Shaping a minibinder against a cyanobacterial helix-turn-helix regulator

The surface we are covering is a short polar helix, the loops on either side of it, and the C-terminal tail of a helix-turn-helix transcriptional regulator from Cyanobacteriota. Every structure and binding effect here is a computed prediction, and none is an experimental finding.

Target: MTKDQQQQEYDRESPLKRRREELGLTQRDVALALGKTVQTVSNWETGLYEAKLTPRDLKALCRLLKWTLEELPDYFGSPQLQ

Starting binder, 91 residues: QLSLEESDRYIRRLARRIRRRGPEAARRIIRQIIREAIREGGVDPENYYLGPDPEVGPEEEIEGGIRLLRHLMRSPRLQPIVMRTARRLLQ

At the outset, a long binder loop lies across target K36, Q39, T40, N43 and Y49, while the binder's third helix reaches target L48, K52, Q80 and L81. Each trial makes swaps in the binder and is compared with the best design so far, which I call the reference.

Trial 1. Here's my read on Y49Q/P54L: probably a predicted loss in affinity. In the loop, binder Y49 hydrogen-bonds to target Q39 and rests against it, while binder P54 only grazes target T40. The variant cannot be placed reliably. Glutamine gives up the ring and leucine frees a constrained backbone, so either could be responsible.

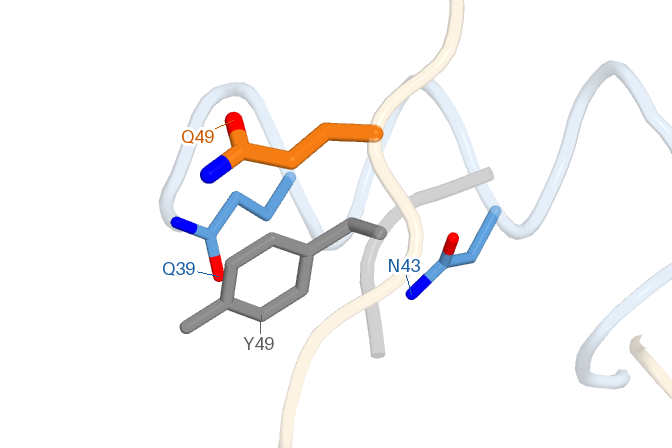
Y49Q near target Q39 and N43, with the old side chain in gray, the new one in orange and target residues in blue. Dashes in these pictures mark polar contacts in a single prediction; some don't hold up in repeat predictions, and the text doesn't count them.

Trial 2. N47D/R67V in the binder is expected to lower affinity for the target. Binder N47, in the loop, just brushes target T46, and binder R67, on helix 3, hydrogen-bonds to the backbone of target L48. No dependable complex emerges. Valine's side chain cannot make that bond, which is a plausible cause, though the new charge at 47 may also matter.

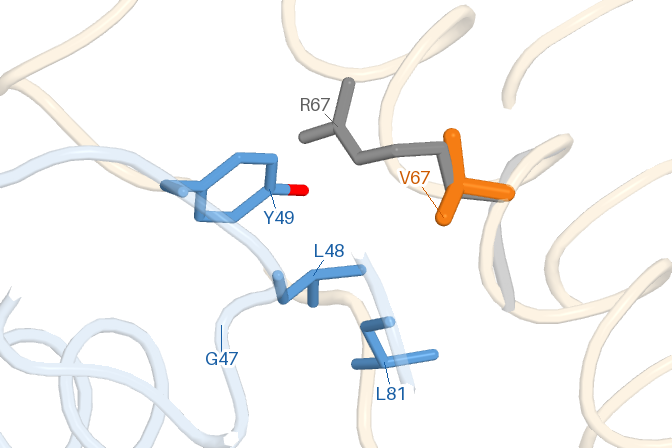
R67V overlaid on the earlier pose, near target L48, Y49 and L81.

Trial 3. Our model suggests that D53L/L68I hinders recognition of the target. Binder D53 hydrogen-bonds from the loop to target T40 and N43, whereas binder L68, on helix 3, is only lightly in touch with target L48 and L81. The variant's placement is uncertain. I suspect the leucine at 53, which offers those polar partners nothing to bond with.

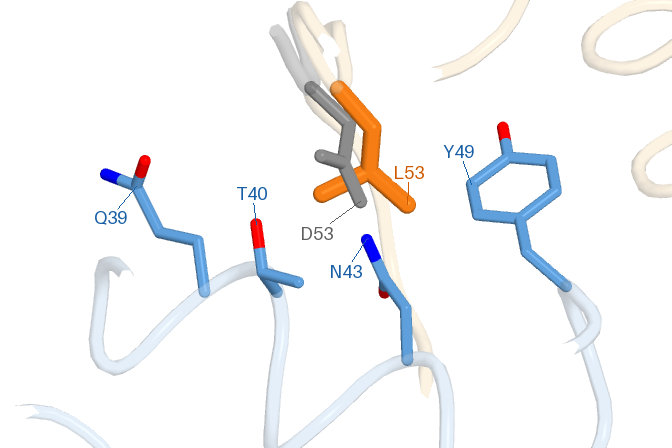
D53L overlaid on the earlier pose, near target Q39, T40, N43 and Y49.

Trial 4. The predicted outcome of E55P/E60F is a loss of binding to the target. These glutamates form salt bridges, binder E55 in the loop with target K36, and binder E60 on helix 3 with target K52. With both charges gone, the model finds no convincing fit. Proline may also distort the loop.

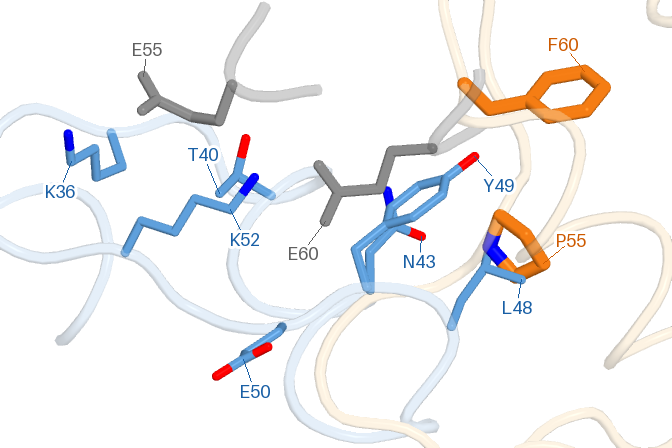
E55P/E60F overlaid on the earlier pose, near target K36, T40, Y49 and K52.

Trial 5. Comparing P54Y/R67N with the reference, the computed outcome is negative for binding, with no trustworthy placement. Asparagine can donate a hydrogen bond, but may be too short to reach the backbone of target L48 as binder R67 does. Binder P54 has little direct contact to lose, though it could be shaping the loop. The starting design remains the reference.

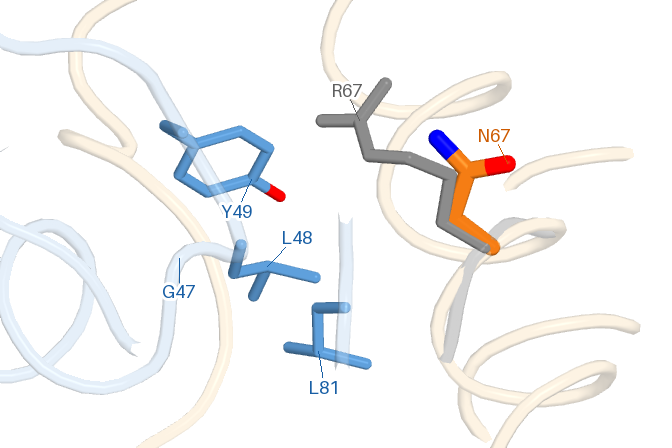
R67N overlaid on the earlier pose, near target G47, L48 and Y49.

Trial 6. My read on Y49N/G65Y is a likely gain in predicted affinity. Binder N49 now bonds to target Q39 through its own backbone. On helix 3, binder Y65 lies against target L48, which the glycine scarcely reached. The binder also gains backbone hydrogen bonds from G51 to target Q39 and from E61 to target Y49, and its P54 settles against target T37. Perhaps the smaller residue lets the loop approach while the new ring fills a gap. Both swaps enter the reference.

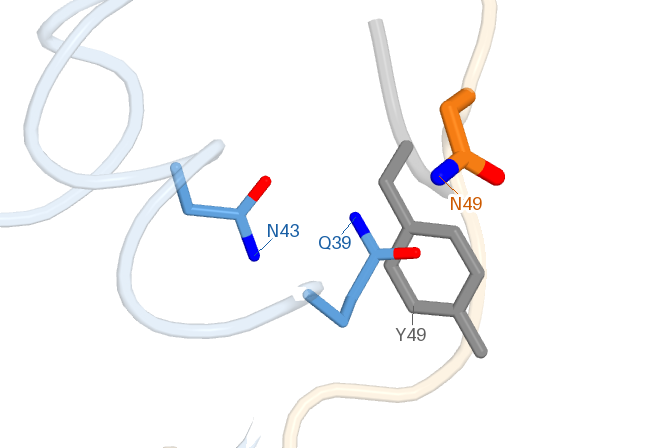
Y49N near target Q39 and N43.

Trial 7. L68F/H71S is expected to lower affinity sharply. On helix 3, binder L68 now rests on target L81, and binder H71 on target Q80 and L81. The variant has no reliable docking position. Phenylalanine may crowd the target's tail, while serine would remove much of the surface that meets it.

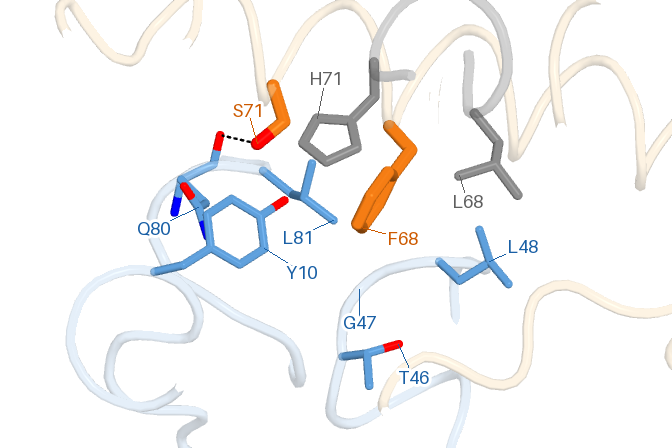
L68F/H71S overlaid on the earlier pose, near target L48, Q80 and L81.

Trial 8. The model suggests that N49T/E60S greatly hinders recognition, leaving the binding geometry unresolved. Binder E60 pairs with target K52 and leans on target Y49, and serine has neither its charge nor its reach. Binder N49 bonds to target Q39 through its backbone, which threonine could do in principle, although branching might change the loop's shape.

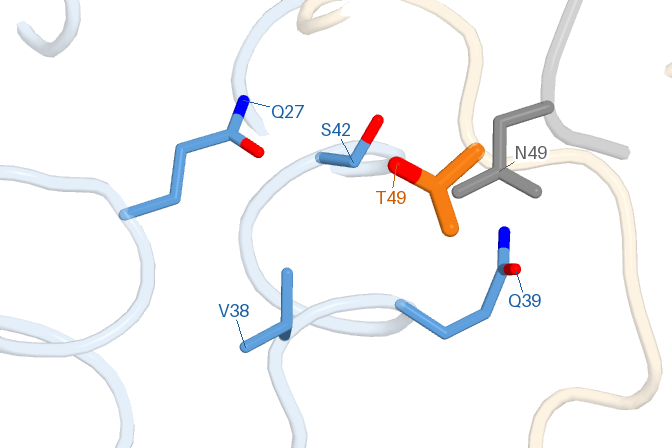
N49T near target V38, Q39 and S42.

Trial 9. For L50F/D53N, the predicted outcome is a gain in binding. Binder N53 keeps the hydrogen bonds to target T40 and N43 and adds contact with target Q39, while binder F50 is as marginal a contact as the leucine was. Nearby, binder N49 picks up bonds to target S42 and N43. Binder E55 gains a bond to the backbone of target T37 but loses its salt bridge to target K36 and its packing against target T40, and binder P54 leaves target T37. I infer that position 53 can do without charge if it still hydrogen-bonds. We carry both swaps forward.

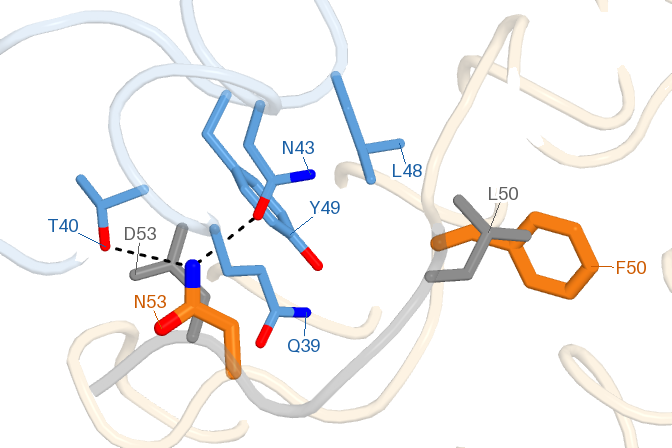
L50F/D53N near target Q39, T40, N43 and L48.

Trial 10. Set against the reference, G57D/E61Q computes as positive for binding. Binder loop position 57 has no lasting target contact before or after, and binder Q61, on helix 3, leans on target Y49 just as the glutamate did. The contacts do not explain the gain. Both swaps are kept.

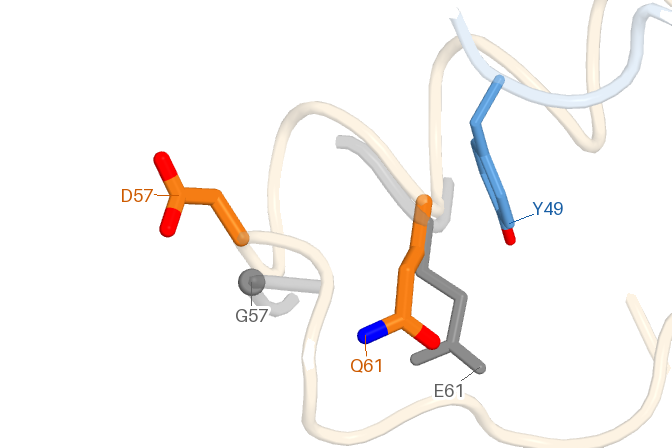
G57D/E61Q shown with target Y49.

Trial 11. Here's how I read Y48F/V56I: probably higher affinity, by prediction. Binder Y48 only skims target N43, T46, L48 and Q80, whereas F48 sits against target Y10 in the N-terminal helix. Losing the hydroxyl may help the ring settle into a nonpolar contact. Further along the loop, binder I56 preserves valine's contact with target Y49, with one more carbon to offer. The pair joins the reference.

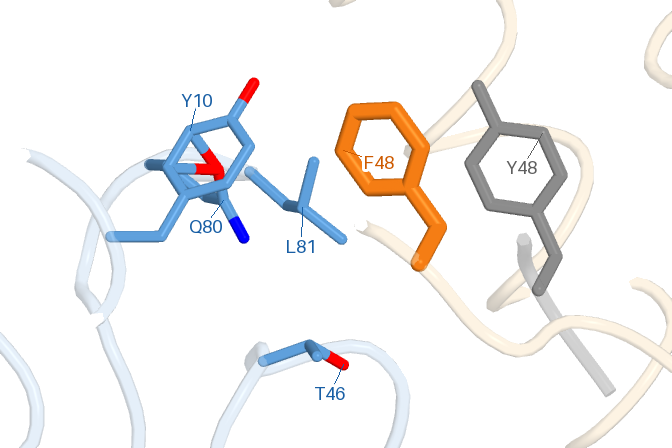
Y48F near target Y10, T46, Q80 and L81.

Trial 12. With E55L/R74S, the binder is expected to lose a great deal of affinity. Binder E55 by now lies against target K36 and T37 and hydrogen-bonds to target T37 and T40. Binder R74, on helix 3, bonds to the backbone of target Q82. No credible complex is found, plausibly because leucine has no polar tip and serine has little reach.

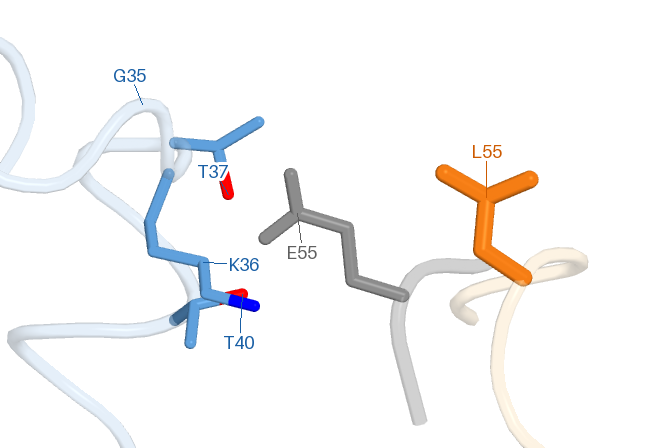
E55L overlaid on the earlier pose, near target K36, T37 and T40.

Trial 13. Our model suggests that F48W/N49R strongly impairs recognition. Binder F48 meets target Y10, and binder N49 bonds to target S42 and N43. Both replacements are larger, and the variant cannot be positioned with confidence. Crowding in this stretch of loop is a reasonable guess.

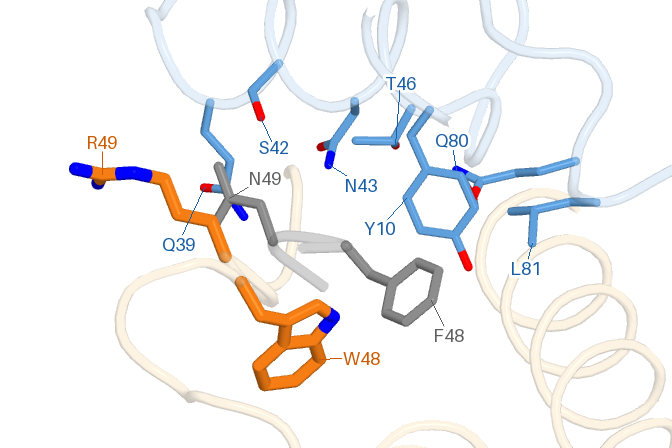
F48W/N49R overlaid on the earlier pose, near target Y10, S42 and N43.

Trial 14. The predicted result of D44N/E46P is a large loss of binding. In the loop, binder D44 rests against target K3 and binder E46 grazes target Q7, but neither replacement holds a contact. Binder F48 and N49 gain packing against target T46 and Q39 respectively. However, three hydrogen bonds disappear: binder N49 to target S42, binder H71 to target Q80, and binder R74 to target Q82. Removing two negative charges and adding a proline seems to disturb the interface well beyond the swapped sites.

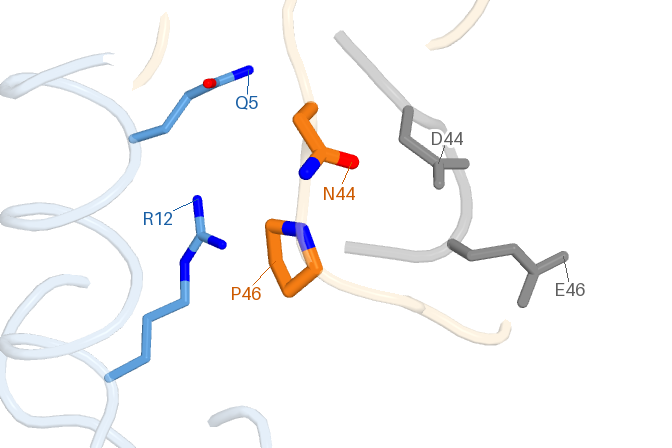
D44N/E46P near target Q5 and R12, with the old binder overlaid on the new pose.

Trial 15. For E55D/E60D against the reference, the computed outcome is negative for binding. Binder D60 keeps the salt bridge with target K52, and binder D55 keeps the hydrogen bonds to target T37 and T40. What goes is the packing against target K36 and T37, which suggests that glutamate's extra methylene is useful at 55.

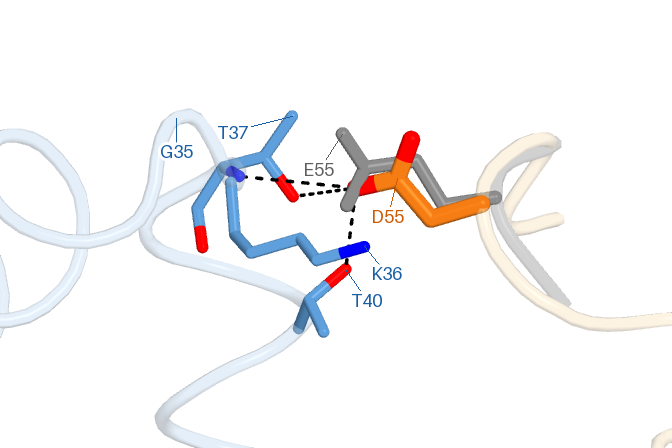
E55D near target K36, T37 and T40.

Trial 16. My read on E55W/R74Q is probably a steep fall in predicted affinity. Tryptophan puts a bulky ring where binder E55 accepts hydrogen bonds from target T37 and T40. Glutamine may fall short of the backbone of target Q82, which binder R74 reaches. The model gives no secure placement, so both explanations remain open.

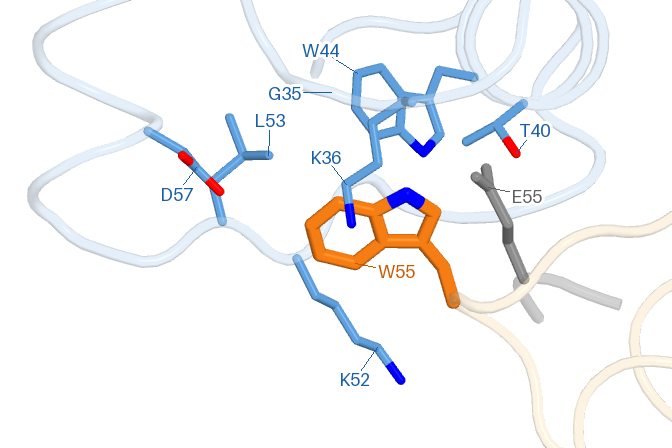
E55W overlaid on the earlier pose, near target G35, K36 and T40.

The best design overall comes from trial 11 and carries Y48F/Y49N/L50F/D53N/V56I/G57D/E61Q/G65Y. It is predicted to bind far better than the start, with a confidently modelled interface.

Final binder: QLSLEESDRYIRRLARRIRRRGPEAARRIIRQIIREAIREGGVDPENFNFGPNPEIDPEEQIEGYIRLLRHLMRSPRLQPIVMRTARRLLQ

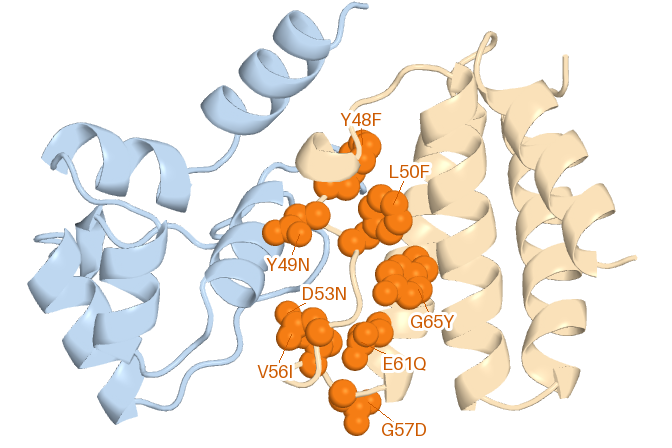
The final complex, with the target in pale blue, the binder in pale orange and side chains that differ from the start as orange spheres.

So what does this target want? Because every swap comes paired with another, preferences at single positions are inferences. At the centre, the predictions favor compact polar side chains: binder N49 for target S42 and N43, and binder N53 for target T40 and N43, with the backbone of binder G51 and P52 bonding to target Q39. They favor a full-length glutamate at binder 55 for target K36, T37 and T40, and an acid at binder 60 for target K52.

Around that centre, the favored design packs binder F48 against target Y10, and binder I56 and Q61 against target Y49. Long or ring-shaped hydrogen-bonding side chains hold the far side, with binder R67, H71 and R74 meeting the backbone of target L48, Q80 and Q82 respectively. Binder D44 and N47 reach target K3 and Q6. Binder F50, D57 and Y65 arrive in improving pairs but show no firm contact in the final model.

The predictions argue against nonpolar replacements at binder 53 and 55, enlarging binder F48 and N49 together, shortening the side chains at 60, 67, 71 or 74, and adding prolines at the loop positions tried.